User: What is the target, and where is the site?

Expert: It is alkyl hydroperoxide reductase C, a peroxide-reducing enzyme from Amphibacillus xylanus. The site spans a helical surface and nearby loops, mixing phenylalanines with polar and acidic residues.

User: The target sequence is: SLIGTEVQPFRAQAFQSGKDFFEVTEADLKGKWSIVVFYPADFSFVCPTELEDVQKEYAELKKLGVEVYSVSTDTHFVHKAWHENSPAVGSIEYIMIGDPSQTISRQFDVLNEETGLADRGTFIIDPDGVIQAIEINADGIGRDASTLINKVKAAQYVRENPGEVCPAKWEEGGETLKPSLDIVGKI

The starting nanobody is: QLQLVESGGGLVQAGGSMRLSCAASGFSSIYDMGWHRQAPGKQRELVAKIVLDITIYDDSVKGRFTISRDNTKNTVYLQMNSLKVEDTAVYYCAAMDREDYIPRLYWGQGTQVTVSS

A model of the two together, with the target as the first chain:
């Protein structure tokens, strides 16, 4: 599992609406919270619905200090063309990273070596570049971006409150637990 | 059974032209086709792609190369004009089969293009 590991070095070109192409590296995933959303292919059937779903949460994620990056093994040129030609993808404001070398997808352990495409993986990464949460879905199982808000809030809370944990279905302001031998088996 | 067969490569002088073709057979549903190239010591990179009716080009070839497709033959072409020594590479045809919403990327064996000064 990659949980608790630091992101490895990478260098890639990215597209973002309203900007010239620019470079993203692992250093961009440090100093702030990041979500990295992998998907198999541009110009596909299910991927635009998932990417649009993430866009619906983007304003709230930005308020939480989170930057969002999507990644596929298509190039940044293809990302731009997709953005220009798809109504769903055309609404996306977050950063779209191209991974044609498959380096990022392999480092995040989401590269399907038989297809040459990335799995549907979503990673929450803290300001030290350390992976805090991972969701990977099989083909045909779409992701629900609305669940990302509370996961980010929980990860942020735990980072700010060492020794506390957020239990199942935790919402901001809710009760947490402090693990100890006195509560093992009682909860 | 599933095959991508490139043809048309070879040696050409700088400033010259060359046309590559790639025929796809055994595919039930091809969504996109394109060309990639790999120069010695470099990673494979996109040259041009057709997705639906949309053409996409790497900036280094825009204006010099033209990709086109004959849907009746499942064949993609790359017309390369004003060739430069920097275009020397093995050119690979690529196609994506999207049957059953499980995409898979397929590659041809490649054809050498050598541009001499």
């Amino acid at each position: 599992s990659l949980i608790g590991t630091e992101v490895q070095p990478f260098r890639a070109q990215a597209f973002q609406s309203g900007k010239d192409f620019f470079e993203v590296t692992e250093a961009d995933l440090k100093g702030k919270w990041s979500i990295v959303v992998f998907y198999p292919a541009d110009f596909s059937f299910v991927c635009p619905t998932e990417l649009e779903d993430v866009q619906k949460e983007y304003a709230e994620l930005k308020k939480l200090g989170v930057e969002v990056y999507s990644v596929s093994t298509d190039t940044h040129f293809v990302h731009k063309a997709w953005h220009e030609n798809s109504p769903a993808v055309g609404s996306i404001e977050y950063i779209m990273i191209g991974d044609p070398s498959q380096t990022i997808s392999r480092q995040f352990d989401v590269l399907n070596e038989e297809t040459g495409l990335a799995d549907r993986g979503t990673f929450i990464i803290d300001p030290d570049g350390v992976i805090q949460a991972i969701e990977i879905n099989a083909d045909g199982i779409g992701r629900d971006a609305s669940t990302l808000i509370n996961k980010v809030k929980a990860a942020q809370y735990v980072r700010e409150n060492p020794g506390e944990v957020c239990p199942a279905k935790w919402e901001e302001g809710g009760e947490t637990l402090k693990p100890s031998l006195d509560i093992v088996g009682k909860i | 059974q599933l095959q991508l067969v490139e043809s048309g490569g070879g040696l050409v002088q700088a400033g010259g032209s060359m046309r590559l073709s790639c025929a796809a057979s055994g595919f039930s549903s091809i969504y996109d086709m394109g060309w990639h190239r790999q120069a010695p010591g470099k990673q494979r990179e996109l040259v041009a792609k057709i997705v639906l009716d949309i053409t996409i080009y790497d900036d280094s070839v825009k204006g010099r190369f033209t990709i086109s497709r004959d849907n009746t033959k499942n064949t993609v072409y790359l017309q390369m004009n004003s060739l430069k020594v920097e275009d020397t590479a093995v050119y690979y045809c690529a196609a994506m089969d999207r049957e059953d919403y499980i995409p898979r990327l397929y590659w041809g064996q490649g054809t050498q293009v050598t541009v001499s000064s």

How should I read the outcomes?

Expert: All structures and binding effects here are computed predictions, not measurements. Each step is compared with the current lead, initially the starting nanobody. Numbering runs sequentially along each chain, without an antibody scheme.

User: What does Lys49His do in the binder's CDR2?

Expert: It is predicted to impair binding. Lys49 forms a salt bridge with target Asp74, which the shorter, mostly neutral histidine probably cannot reproduce, though the variant has no reliable pose to confirm this.

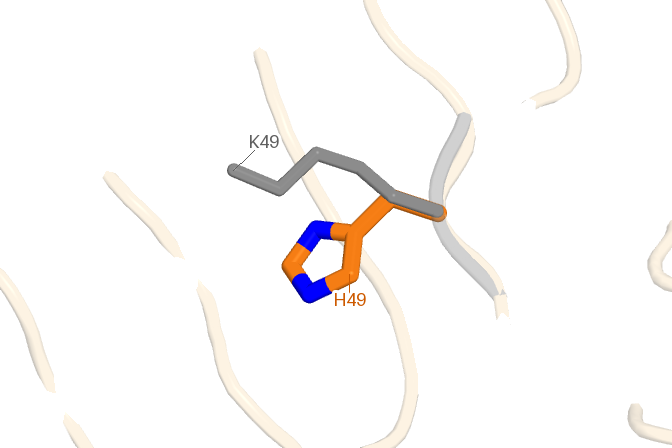
Lys49His, with the old binder overlaid on the new pose: old side chain gray, new orange, and target residues, blue in close-ups, too distant to draw. Only one of the repeated predictions is pictured each time, with dashes for its possible hydrogen bonds; some don't hold up in repeat predictions, and the text doesn't count them.

User: And Tyr31Trp, in CDR1?

Expert: The modelled interface improves slightly, making this the current lead. Tyrosine grazes target Phe45, whereas tryptophan grazes target Phe43. Elsewhere, binder Arg104 gains a salt bridge with target Glu114, so the benefit may be indirect.

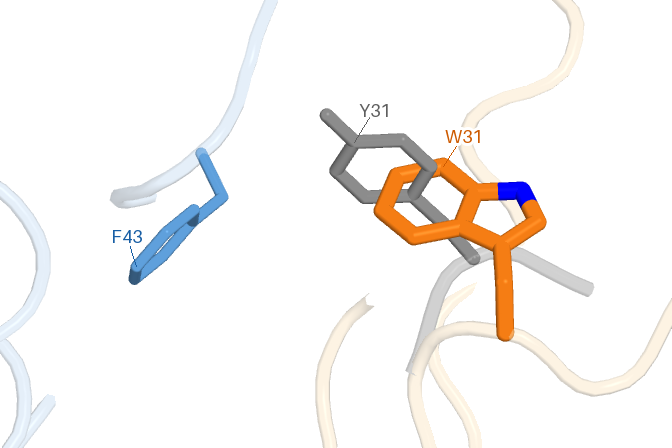
Tyr31Trp beside target Phe43, with the old binder overlaid on the new pose.

User: What about Ile54His and Asp58Val in CDR2, with Asp100Phe in CDR3?

Expert: That design is predicted to bind worse. In the current lead, Ile54 rests against target Phe43 and Asn85, Asp58 meets target Phe77, and Asp100 has no steady partner. Polar histidine may suit the Phe43 surface poorly, but the new pose is uncertain and no replacement is isolated.

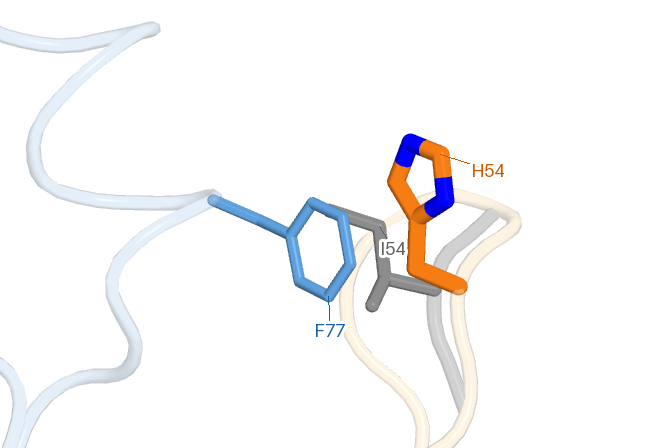
Ile54His with target Phe77, the old binder superimposed on the new pose.

User: How does Val51Gln fare in CDR2?

Expert: The modelled interface deteriorates. Val51 sits against target Phe43, and a longer, polar side chain plausibly fits that ring less well. Where glutamine settles is unclear.

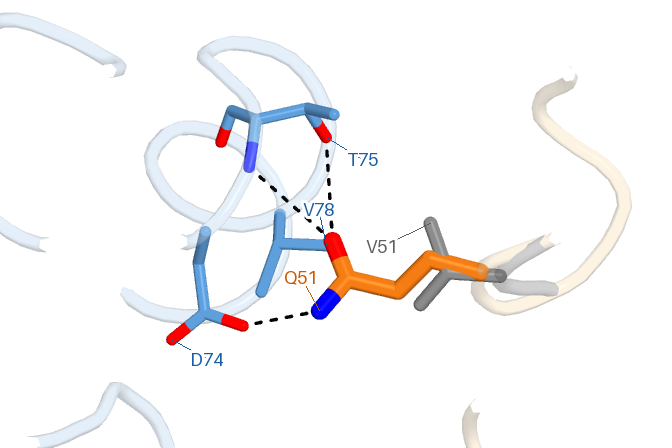
Val51Gln with target Asp74, Thr75 and Val78, the old binder overlaid on the new pose.

User: And Ile56Val, in the same loop?

Expert: This replacement is predicted to impair binding. Ile56 lies against target Phe77, Val78 and Ala81. Valine, one carbon smaller, may underfill this hydrophobic helical patch, although no dependable pose emerges.

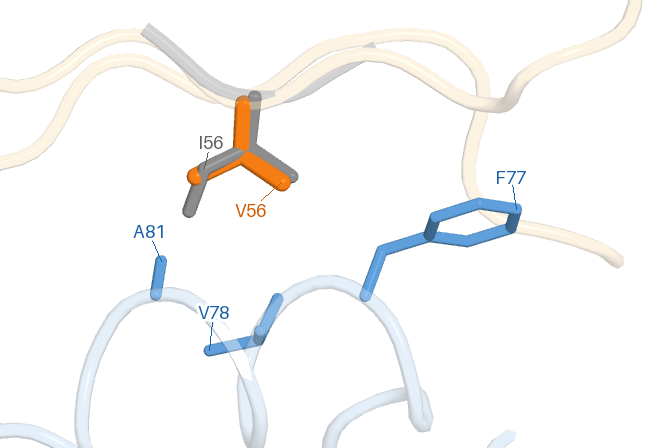
Ile56Val with target Phe77, Val78 and Ala81.

User: What happens with Arg104Tyr, in CDR3?

Expert: The nanobody is predicted to bind worse. Neutral tyrosine cannot keep arginine's salt bridge with target Glu114. That may matter in this particular design, but the variant cannot be placed with confidence.

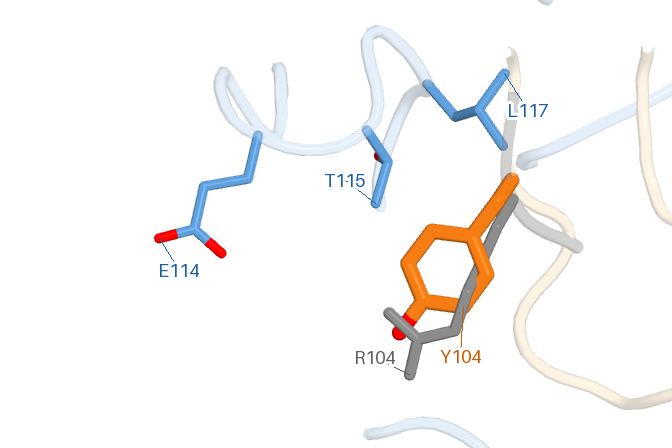
Arg104Tyr with target Glu114, Thr115 and Leu117.

User: What if Ile56Phe comes with Met96Ile and Ile102Thr in CDR3?

Expert: Together they are predicted to impair binding. Beforehand, Ile56 covers the helical patch, Met96 meets target Leu117, and Ile102 meets target Asp139. Phenylalanine could crowd the helix, but with an unreliable pose and simultaneous replacements, the cause stays open.

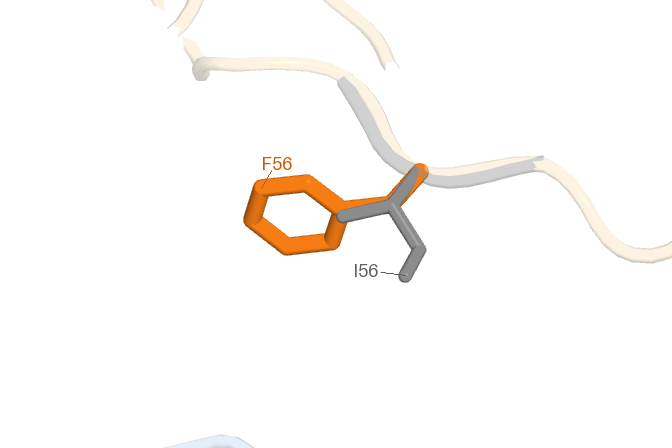
Ile56Phe, with the old binder overlaid on the new pose and no target residue within drawing distance.

User: And Tyr101Val, in CDR3?

Expert: It is predicted to bind far worse. Tyr101 only brushes target Phe45, and the valine variant has no trustworthy pose. So light a contact does not explain the loss; perhaps the ring supports the loop's shape.

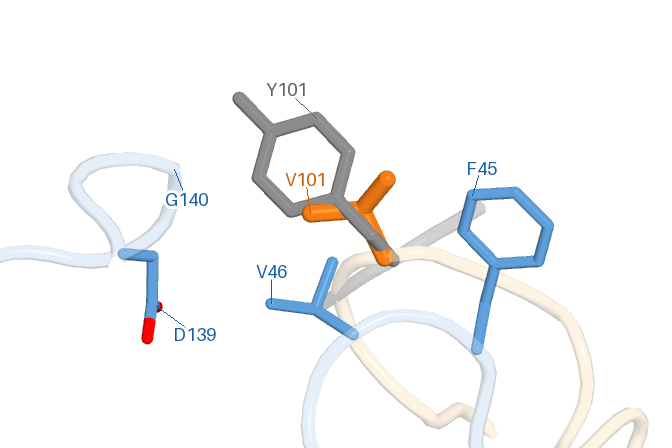
Tyr101Val with target Phe45, Val46, Asp139 and Gly140.

User: What about Trp31Tyr, Asp58Ile and Arg104Tyr together?

Expert: The modelled interface improves, and all three carry forward into the current lead. The restored Tyr31 grazes target Phe43, as tryptophan does. Ile58 takes aspartate's place against target Phe77, while Tyr104 trades the salt bridge for packing against target Glu114 and Thr115. A hydrophobic partner plausibly suits Phe77 better, but this step does not isolate it. Since Arg104Tyr alone is predicted to impair binding, the accompanying replacements evidently matter.

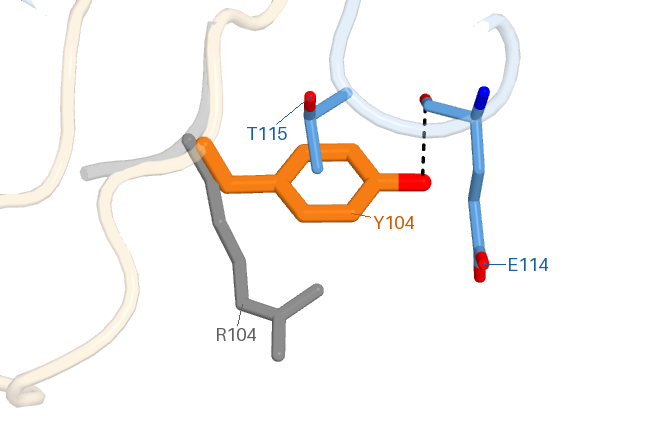
Arg104Tyr with target Glu114 and Thr115.

User: What does Arg98Tyr do in CDR3?

Expert: It is predicted to improve binding greatly and joins the current lead. Arginine's hydrogen bond to the backbone of target Asp42 gives way to tyrosine lying against target Phe45, suggesting a favorable pairing of aromatic rings. Binder Leu105 gains contact with target Leu117, and binder Lys49 exchanges its salt bridge with target Asp74 for contact with target Val78, so that bridge appears dispensable here.

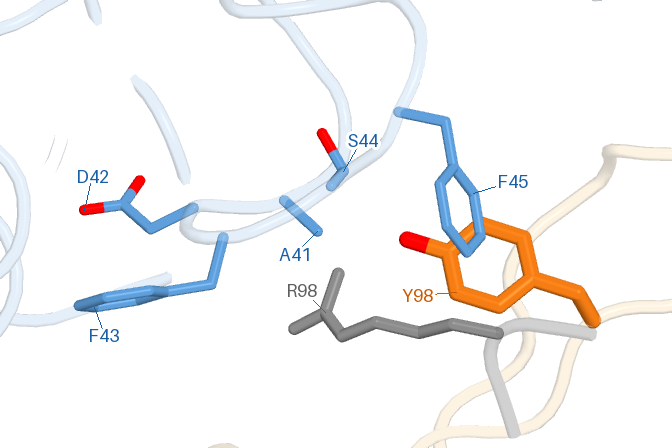
Arg98Tyr with the target loop from Ala41 to Phe45.

User: And Ile54Val?

Expert: Predicted binding is essentially unchanged, so the current lead keeps isoleucine. Valine still reaches target Phe43 and Asn85, suggesting that a smaller hydrophobic group suffices. Binder Tyr104 loses contact with target Glu114.

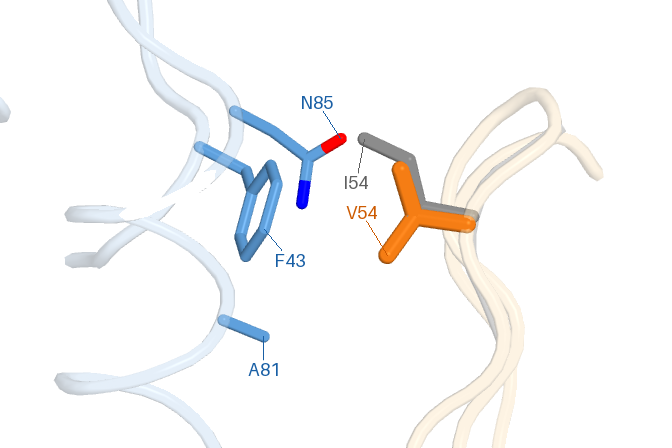
Ile54Val with target Phe43, Ala81 and Asn85.

User: How do Ile58Asp, Ile102Arg and Tyr104Arg fare?

Expert: The modelled interface deteriorates sharply. Asp58 still meets target Phe77, Arg102 still meets target Asp139, and Arg104 adds a salt bridge and a hydrogen bond to target Glu114. Binder Lys49 regains its bridge but leaves target Val78, while framework residues Leu46 and Asp59 lose target Thr75 and Phe77, respectively. The new polar bonds seemingly fail to repay the lost packing and the cost of stripping water from charges, though no single replacement can be blamed.

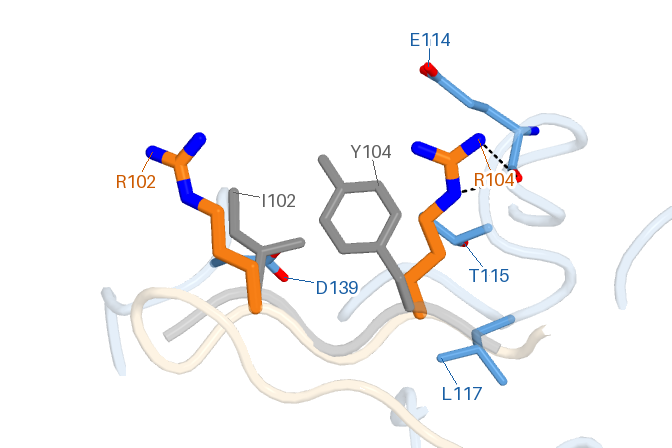
Tyr104Arg and Ile102Arg with target Glu114, Thr115, Leu117 and Asp139.

User: What about Asp32Asn, in CDR1?

Expert: It is predicted to bind about as well and is not kept. Aspartate has no steady partner, and neutral asparagine only skims target Asp42 and Phe43, consistent with a peripheral position. Binder Met96 picks up target Ala41, while binder Tyr104 loses target Glu114.

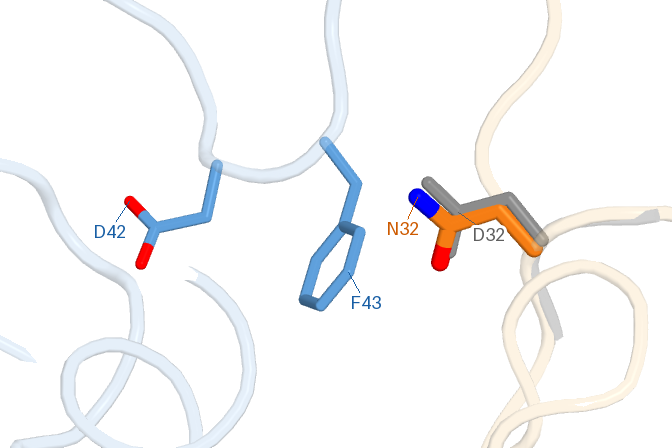
Asp32Asn with target Asp42 and Phe43.

User: And Ile56Trp and Tyr98Gln, with Pro103Met in CDR3?

Expert: This combination is predicted to bind far worse. In the current lead, Ile56 spans target Phe43 and the helical patch, Tyr98 meets target Phe45, and Pro103 meets target Leu117. Added bulk, a lost ring and a looser loop could each contribute, but there is no reliable pose to distinguish them.

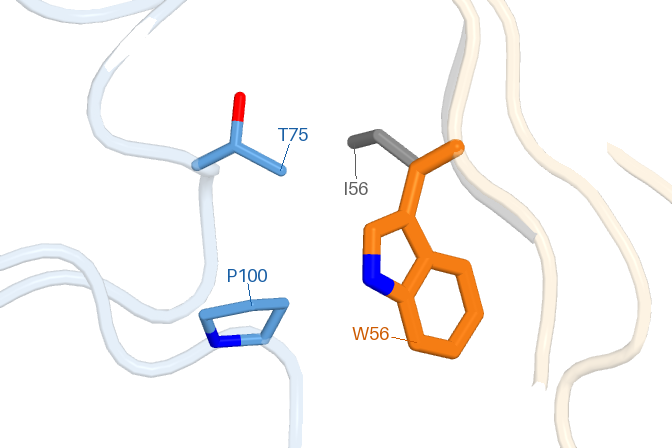
Ile56Trp with target Thr75 and Pro100, the old binder overlaid on the new pose.

User: What comes of Ile58Asp, Met96Ile and Tyr98Glu?

Expert: They are predicted to impair binding. Asp58 now only grazes target Phe77, and Ile96 leaves target Leu117 to brush target Ala41. Glu98 stays against target Phe45 and hydrogen-bonds to its backbone. Binder Tyr31 gains packing, but Ile56 loses target Phe43, and binder Asp32 approaches the like-charged target Asp74. Thinner hydrophobic contact and repulsion may both contribute.

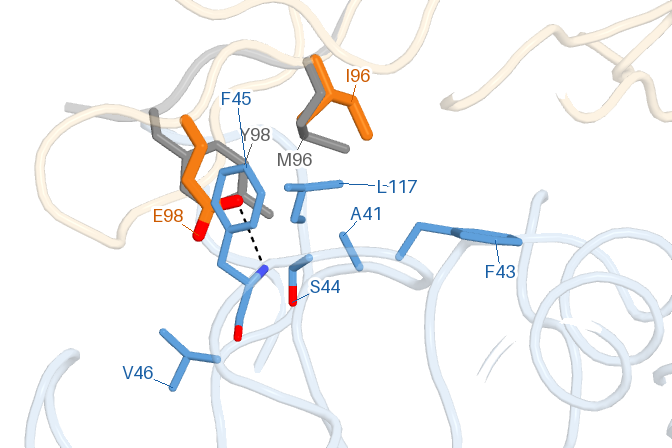
Tyr98Glu and Met96Ile with target residues including Ala41, Phe45 and Leu117.

User: And Val51Ile?

Expert: The modelled interface deteriorates. Isoleucine keeps valine's contact with target Phe43, but binder Ile56 loses its own, even as binder Tyr31, Tyr98 and Tyr101 gain contacts along that target loop. The extra carbon may disturb how CDR2 fits around the ring.

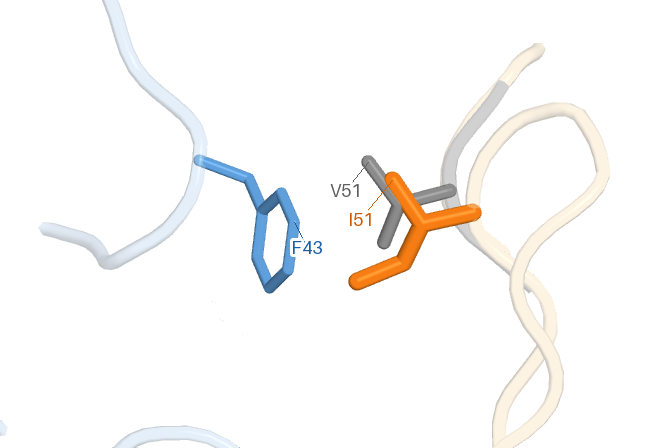
Val51Ile with target Phe43.

User: Which design is best overall?

Expert: The one carrying Asp58Ile, Arg98Tyr and Arg104Tyr. It is predicted to bind far better than the start, with moderate confidence in its interface.

Its sequence is: QLQLVESGGGLVQAGGSMRLSCAASGFSSIYDMGWHRQAPGKQRELVAKIVLDITIYIDSVKGRFTISRDNTKNTVYLQMNSLKVEDTAVYYCAAMDYEDYIPYLYWGQGTQVTVSS

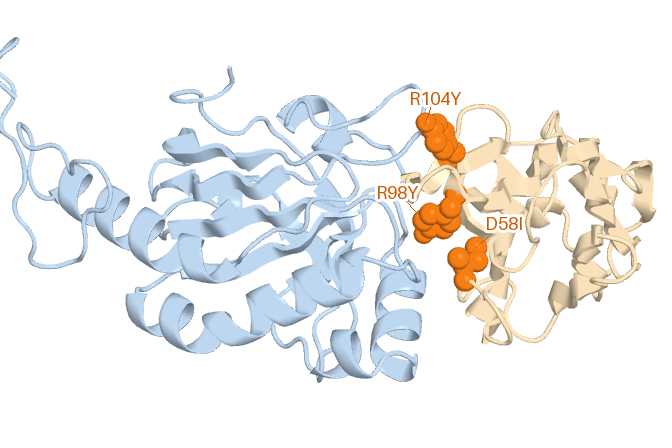
The final complex, with the target pale blue, the binder pale orange and side chains that differ from the start as orange spheres.

User: What does this target want from a binder?

Expert: The predictions favor closely fitted hydrophobic packing. In CDR2, that means aliphatic side chains: Val51 and either isoleucine or valine at 54 against target Phe43, Ile56 across the helical patch, and Ile58 against target Phe77, the last supported only in combination. Lysine is preferred over histidine at binder position 49.

In CDR3, they favor aromatic Tyr98 against target Phe45 and keeping Tyr101 despite its light contact. Binder Met96, Pro103 and Leu105 surround target Leu117, Tyr104 lies along target Glu114 and Thr115, and Leu105 forms a backbone hydrogen bond with that threonine.

They disfavor enlarging binder Val51, resizing Ile56, and swapping several packing residues for charged ones, even when new salt bridges or hydrogen bonds appear.